# A nanobody against the Rho-GAP domain of gacII

One glutamate stands out on the Rho-GAP domain of gacII from Dictyostelium discoideum: it sits on a helix among other acidic residues, and two loops of the starting nanobody meet on it. All the structures and outcomes here come from a model's predictions, and none from experiment.

Target sequence: TTIVKIGTPKNVVLLTKWLDANGAIKEEGVFRVNGNTTTMEQIKKNFSQGKDDLTKYTSADIHSMAGCLKFILRELPEPIFTWDFYPIFIKIQCLQDESRKLFFLKMLIHGLPYTSRTLVFQLFGFLSKFSVHQDQNKMTPKNLATVFAPNVLRPKKEEDNFQLMNNQDSIGVIETLIEEFQYIS

Starting nanobody: QVQLVESGGGLVQPGGSLRLSCAASGSIFSRRPHGWYRQAPGKQRELVAHITLTGVPYYADSVKGRFTISRDNAKNTVYLQMNSLKPEDTAVYYCNEGRLGSSRGGGGGGGGYESWGQGTQVTVSS

Computed backbone of the complex, before any changes:
Amino acid sequence: TTIVKIGTPKNVVLLTKWLDANGAIKEEGVFRVNGNTTTMEQIKKNFSQGKDDLTKYTSADIHSMAGCLKFILRELPEPIFTWDFYPIFIKIQCLQDESRKLFFLKMLIHGLPYTSRTLVFQLFGFLSKFSVHQDQNKMTPKNLATVFAPNVLRPKKEEDNFQLMNNQDSIGVIETLIEEFQYIS
Amino acid sequence: QVQLVESGGGLVQPGGSLRLSCAASGSIFSRRPHGWYRQAPGKQRELVAHITLTGVPYYADSVKGRFTISRDNAKNTVYLQMNSLKPEDTAVYYCNEGRLGSSRGGGGGGGGYESWGQGTQVTVSS
């Protein structure tokens, strides 16, 4: 039996498409509510065996798929925003001029390597739709940013793990990308 | 320091219209995202409408199709056009000016970096 890495761009795209098709946008607490551990482990195991058919899962599995998406993003060989760009994103977030901050964020996103840039547009286009439906799903841009930032925008050094979980600047970057996605893309 | 002054509230019959204005003293601050919130007696303040820095609007489900948020950058003013008003729209309406990615200090646009007006009363009654 061949075991493959599950942190791949393909699997990120598969999970976002499944969530779109199965009503996640209207699911209360999606990405915050924990999924079923058994189901999540089965999904991860199937991906590790190259089995990517998600057709047997239904809307009852939304929280499990949402949890898998966060896990897959963290398991990418490099975070989608890359190791090298992390400190640059943080410096931009600290700027006082809001228009300049937004412009530099856009330029930095468009300067990402092709695969990273493509995933960022796909993921944040997906997430921005959730914020439009926050009356139903109860997930504001800040709520989404809080749960996604540690999985996608993090430093390379190990001593920063504790600060990464509480890094308000990383959360601010992600929140901005969700709120201003039309401008960024 | 940003100062926000709401106006345009008042008493109106059901089905009527009002236009709220929020004047911002923004000559020393960048253009920022803005929102309108409302608070009825005994209830928590709720988001009614929001407009991003780049002009993309959001509306609560309860007001979609009836309310329109807009902004005039030349006048540093944010508007809320309220049509087809209902008694349940009765509340004090507050204007808010936020910052991009203001996650510091908790939810709702990062409390310590946002500015609020004093509010304007809207009463929908026959």

Residues are numbered sequentially along each chain, without an antibody scheme. The central glutamate is the target's Glu180, which accepts hydrogen bonds from Thr54 and the backbone of Leu53 in the nanobody's CDR2. From CDR3, Leu100 lies between it and the target's Glu98, Lys101, Leu102 and Thr176.

Each step makes one or more swaps, always in the nanobody, and is compared with the template, the best design so far.

## The loops around the target's Glu180

Step 1 swaps Leu53 to Pro, Tyr58 to Trp and Ser103 to Leu, and is inferior by the score. The model cannot place this variant reliably. Proline lacks a backbone NH, so it may forfeit the hydrogen bond from position 53 to the target's Glu180. The other swaps could also disturb contacts: Tyr58 rests on the target's Val132 and Gln134, and the Ser103 backbone bonds to its Lys142.

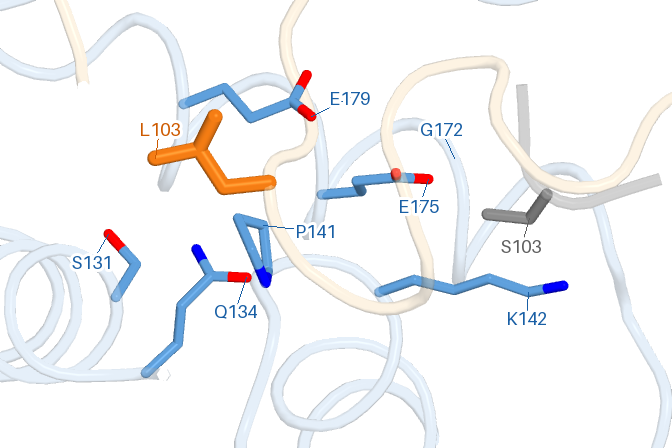
Ser103 to Leu, overlaid on the template's pose, with the old side chain gray, the new one orange and target residues, including Pro141, Lys142 and Glu175, blue. These views use one predicted model apiece and draw its polar contacts as dashes; the text goes by what most predictions agree on, which may be fewer bonds.

Step 2 combines Arg31 to Gln with Thr52 to Asn, and the score rates it far superior. Arg31 only grazed the target's Glu98, whereas Gln31 rests against its Ser99. Thr52 hardly reached the target, but Asn52 hydrogen-bonds to Glu180 and the backbone of Glu179. An amide suits these oxygen acceptors, though the two swaps cannot be credited separately. This design becomes the template.

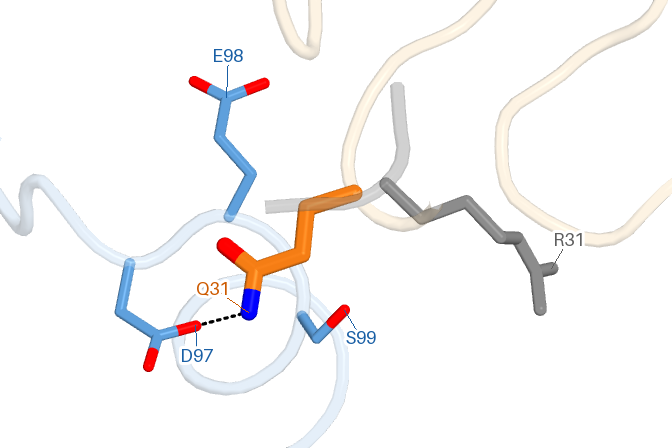
Arg31 to Gln beside the target's Asp97, Glu98 and Ser99.

## CDR3 and the pocket between helices

Step 3, with Arg99 to Lys, Leu100 to Phe and Gly110 to Val, is far inferior by the score. No dependable pose emerges. Arg99 lay against the target's Glu98 and Gly110 had no lasting contact, while Leu100 filled the space between helices. A rigid ring may fit that space poorly.

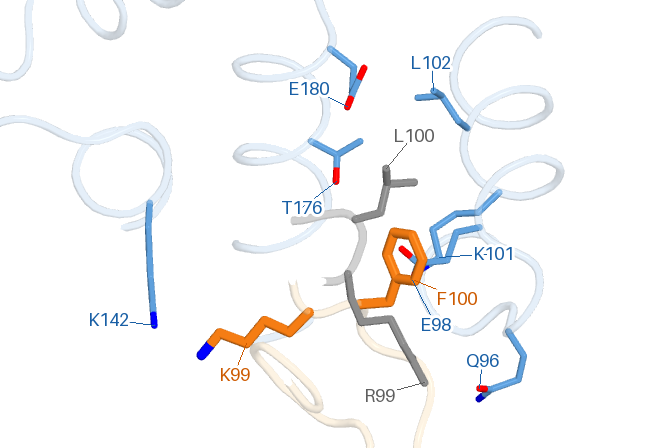
Leu100 to Phe and Arg99 to Lys, overlaid on the template's pose near the target's Glu98, Lys101 and Thr176.

Step 4 swaps Leu53 to Met, Thr54 to Phe and Leu100 to Val, and also scores as far inferior. Its placement is uncertain. Phenylalanine lacks the hydroxyl that Thr54 offers the target's Glu180, and valine has less reach than leucine, so there is more than one plausible cause.

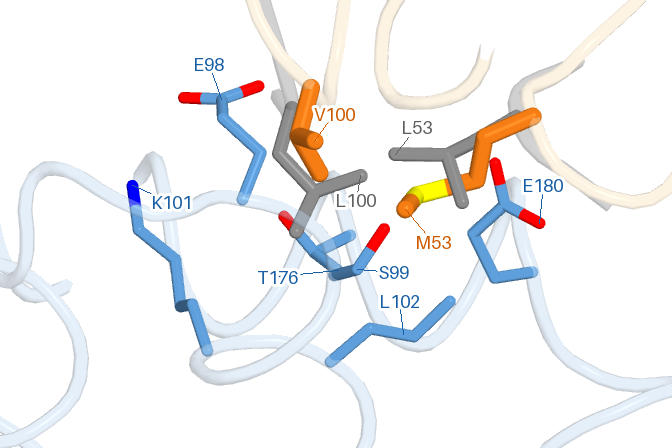
Leu100 to Val and Leu53 to Met, overlaid on the template's pose near the target's Glu98, Leu102 and Glu180.

In step 5, Leu100 to Lys alone makes the design far inferior by the score. The model finds no convincing pose, and here a single swap is responsible. Lysine might seem a good partner for the target's Glu98 and Glu180, but leucine packs against them and against its Lys101, Leu102 and Thr176. The pocket appears to need a particular nonpolar shape, despite its charged walls.

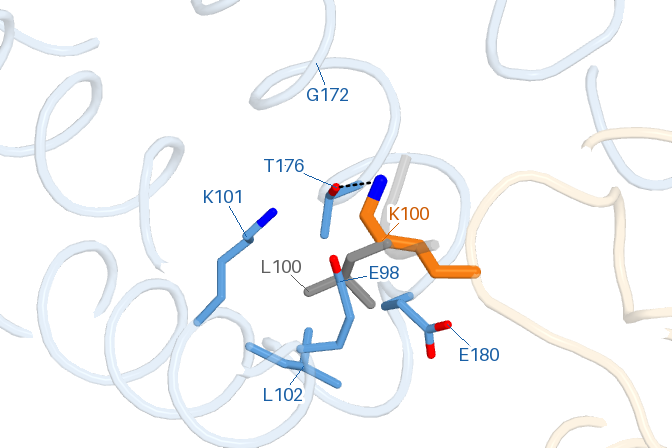
Leu100 to Lys among the target's Glu98, Lys101, Leu102, Thr176 and Glu180.

Step 6 brings Leu53 to Trp, Ser102 to Phe and Gly107 to Thr, with a far inferior score. Again the pose is unresolved. Leu53 packed on the target's Glu98, Ser102 just brushed its Glu175, and Gly107 made no stable contact. Two large rings may crowd the interface, but that is conjecture.

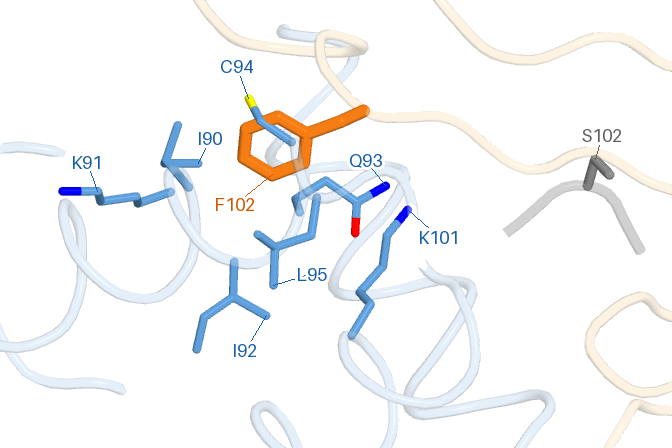
Ser102 to Phe, overlaid on the template's pose, with the target's Ile90 through Leu95 and Lys101.

## The acidic helix and its neighbors

Step 7 makes one swap in CDR1, Pro33 to Lys, and is far superior by the score. Proline had no consistent contact, while lysine forms salt bridges with the target's Glu175 and Glu179, one helical turn apart. The pose shifts: the nanobody's Gln31 and Arg99 gain hydrogen bonds to the target's backbone at Glu98 and Gln96, respectively, and its Arg104 loses contact with the target's Ser131 and Pro141. Matching the acidic pair with a positive charge probably drives the gain. Lys33 joins the template.

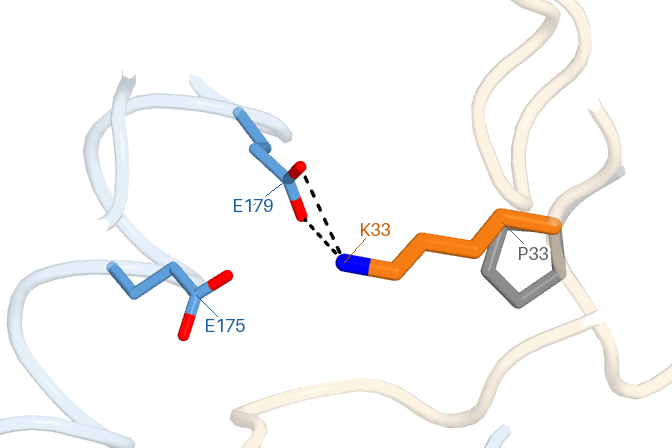
Pro33 to Lys with the target's Glu175 and Glu179.

Step 8 tries Leu53 to Met by itself, and the score is essentially level. Methionine keeps the packing on the target's Glu98 and the backbone bond to Glu180, and also reaches its Ser99 and Leu102. The nanobody's Gln31 gains a bond to that serine too. Extra contacts need not mean a better design, and the template keeps leucine. The result does suggest that Met53 was not the problem in step 4.

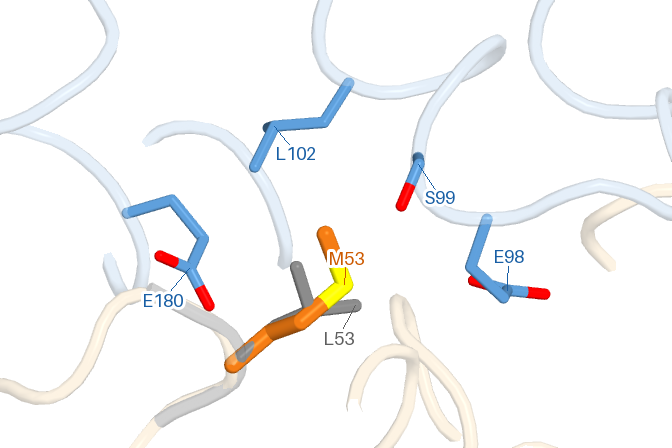
Leu53 to Met near the target's Glu98, Ser99, Leu102 and Glu180.

## The pocket and its Gln96 rim

Step 9 swaps Thr54 to Ser, Leu100 to Glu and Ser103 to Phe; by the score, it is far inferior. The model gives no trustworthy pose. Serine keeps a hydroxyl but may lose Thr54's packing on the target's Tyr183, and Ser103 was only marginally in contact. The likeliest trouble is Glu100, which would replace leucine's nonpolar shape with a negative charge between the target's Glu98 and Glu180.

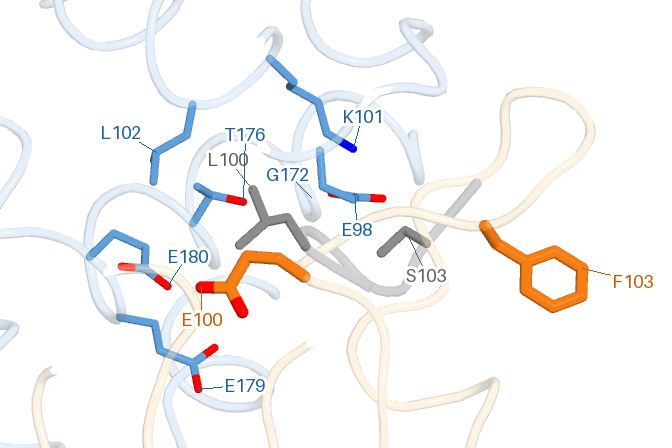
Leu100 to Glu and Ser103 to Phe, with the target's Glu98, Gly172, Thr176 and Glu180.

Pairing Arg99 to Trp with Leu100 to Phe in step 10 gives a far inferior score. Trp99 still touches the target's Glu98 but loses arginine's salt bridge to it and hydrogen bonds to Gln96. Phe100 lies along the target's Glu175, Thr176, Glu179 and Glu180, giving up leucine's contacts with Glu98, Lys101 and Leu102. Both swaps thus seem to loosen the hold on the same side of the site.

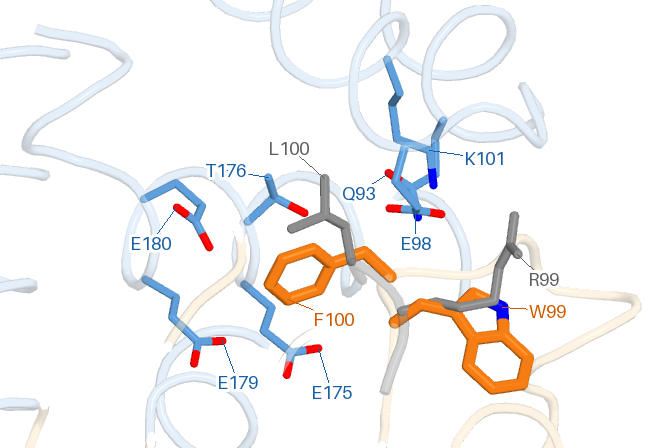
Leu100 to Phe and Arg99 to Trp, with the target's Glu98, Lys101, Thr176 and Glu179.

Step 11, Leu53 to Val plus Arg99 to Gln, comes out far inferior by the score. Val53 touches the target's Leu102 but loses the Glu98 packing and the backbone bond to Glu180. Gln99, like tryptophan, keeps only packing on the target's Glu98. Arginine's length and charge probably matter here, although valine may share the blame.

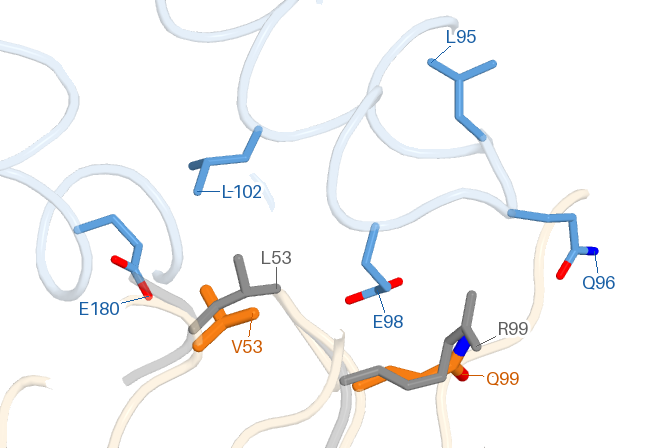
Leu53 to Val and Arg99 to Gln near the target's Gln96, Glu98, Leu102 and Glu180.

Step 12 swaps Lys33 to Leu, Leu100 to Ile and Gly101 to Thr, and the score is far inferior. The variant cannot be placed with confidence. Leu33 cannot form salt bridges with the target's Glu175 and Glu179, isoleucine branches closer to the backbone than leucine, and threonine adds bulk where Gly101's backbone bonds to the target's Thr176. Any of these could be costly.

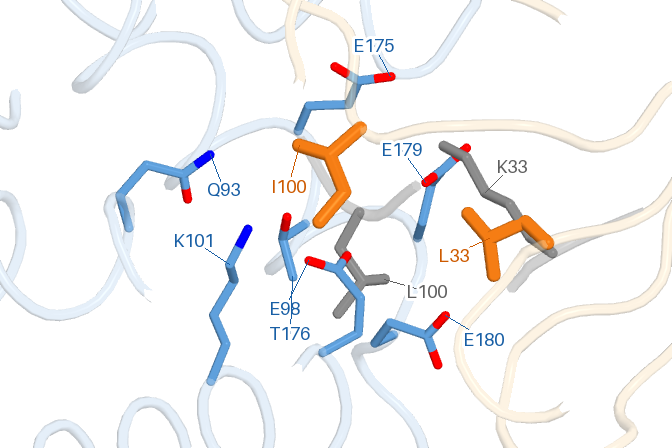
Leu100 to Ile and Lys33 to Leu, overlaid on the template's pose near the target's Glu98, Glu175 and Glu179.

## Polar contacts and the edges of the site

Step 13 makes the swaps Gln31 to Arg, Asn52 to Thr and Ser103 to Gly, and proves far inferior by the score. Arg31 gains a salt bridge with the target's Asp97 but loses glutamine's hydrogen bond to the Glu98 backbone. Thr52 gives up asparagine's bonds to the target's Glu179 and Glu180, and position 103 remains peripheral. This undoes step 2 and supports the value of the amide pair, without separating its members.

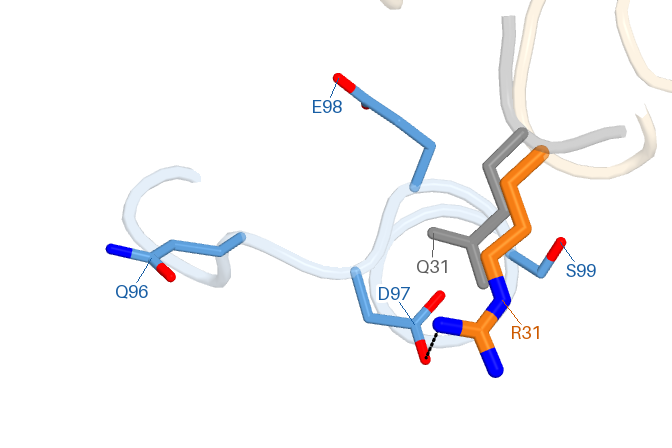
Gln31 to Arg beside the target's Gln96, Asp97, Glu98 and Ser99.

Step 14 combines Leu53 to Met, Tyr58 to Arg and Ser102 to Gly, and is superior by the score. Met53 adds packing on the target's Leu102. Arg58 rests on the target's Ser131, replacing tyrosine's contacts with Val132, Gln134 and Asp135, and Gly102 drops a faint contact with its Glu175. Met53 alone made no difference, so the gain probably involves the other swaps, though the contacts do not explain it. All three enter the template.

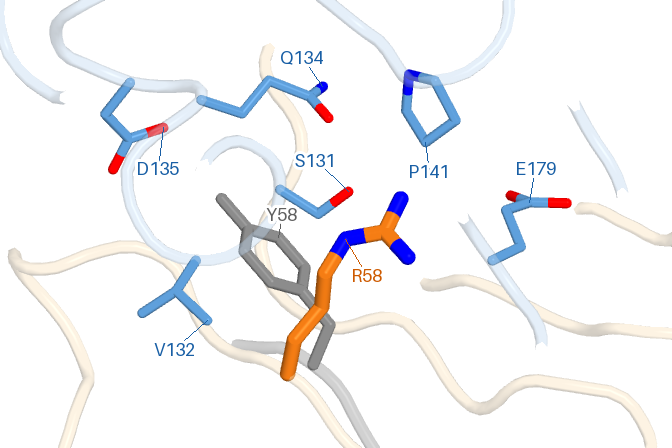
Tyr58 to Arg near the target's Ser131, Val132, Gln134 and Asp135.

## The CDR2 and CDR3 core

With Arg58 to Lys, Leu100 to Val and Gly101 to Lys, step 15 is far inferior by the score. No reliable pose is found. Lys58 preserves the charge beside the target's Ser131, so suspicion falls more on CDR3. Valine may underfill the pocket, and lysine may crowd the spot where Gly101's backbone bonds to the target's Gln93 and Thr176.

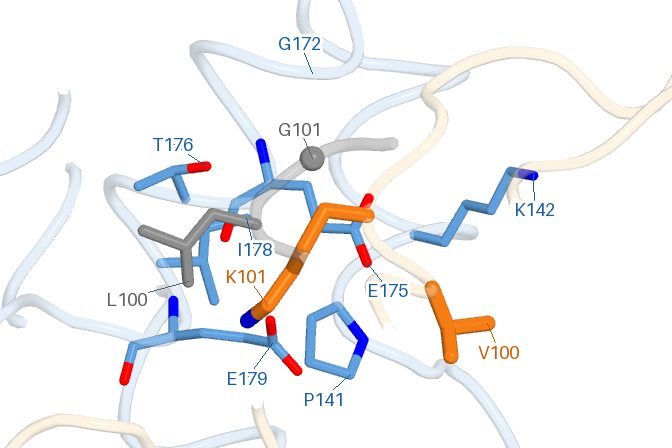
Leu100 to Val and Gly101 to Lys, overlaid on the template's pose near the target's Gly172, Glu175 and Thr176.

Step 16 swaps Asn52 to Thr and Met53 to Val, and the score marks it inferior. Thr52 keeps a hydrogen bond to the target's Glu180 but loses the one to the Glu179 backbone. Val53 retains its contacts with the target's Leu102 and Glu180 yet, as in step 11, misses Glu98. Both new side chains are shorter, so lost reach is a reasonable explanation.

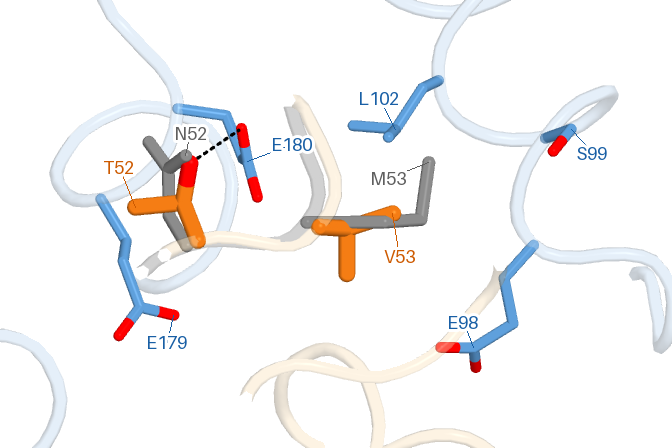
Met53 to Val and Asn52 to Thr, with the target's Glu98, Leu102, Glu179 and Glu180.

Step 17 tries Thr54 to Arg, Gly101 to Pro and Arg104 to Tyr, for a far inferior score. The model leaves its pose in doubt. Arg104 only skimmed the target's Asp169, so the other swaps are likelier causes. Arginine may be too large for Thr54's place by the target's Glu180 and Tyr183, and proline would constrain the backbone that bonds to its Gln93 and Thr176.

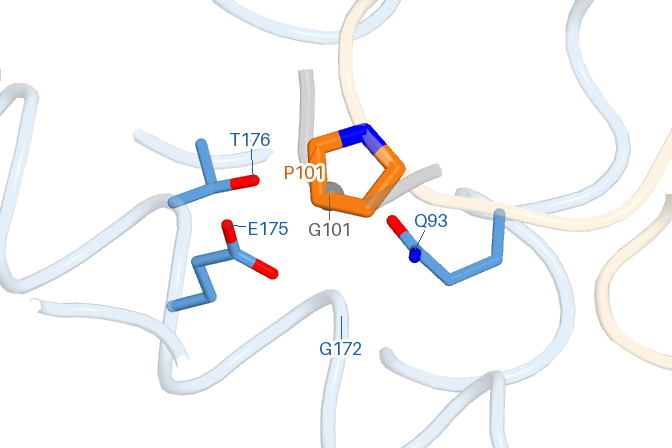
Gly101 to Pro, overlaid on the template's pose near the target's Gln93, Gly172, Glu175 and Thr176.

## What the target wants

The best design is the template from step 14, carrying Gln31, Lys33, Asn52, Met53, Arg58 and Gly102. It is far superior to the start by the score, and its interface is predicted with confidence.

Final nanobody: QVQLVESGGGLVQPGGSLRLSCAASGSIFSQRKHGWYRQAPGKQRELVAHINMTGVPRYADSVKGRFTISRDNAKNTVYLQMNSLKPEDTAVYYCNEGRLGGSRGGGGGGGGYESWGQGTQVTVSS

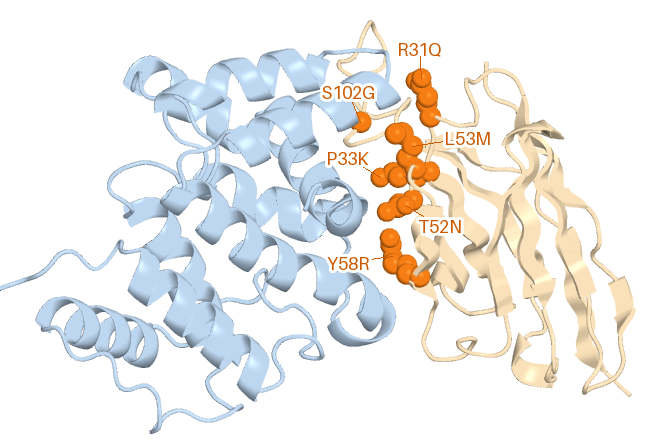
The final complex, with the target pale blue, the nanobody pale orange and the side chains that differ from the start as orange spheres.

The predictions favor a nanobody with leucine at position 100, packed among the target's Glu98, Leu102, Thr176 and Glu180, and a lysine at 33 bridging its Glu175 and Glu179. These two positions have the clearest support, from single swaps.

On evidence from combined swaps, the predictions also favor hydrogen-bonding side chains at 52 and 54 (Asn and Thr) for the target's Glu180, glutamine at 31 for its Asp97 to Ser99 stretch, and arginine at 99 for its Gln96 and Glu98. Position 53 takes leucine or methionine, both long enough to reach the target's Glu98, and 101 is best left as glycine. The nanobody's Arg58 and Gly102 belong to the best design, but their separate contributions are unknown.

The predictions argue against replacing Leu100, since every variant that does so fares far worse, and against proline or valine at 53 or added bulk at 54 and 101. An acidic surface is no reason to add positive charge everywhere: lysine is favored at 33, where it reaches two glutamates, and disfavored in the pocket at 100.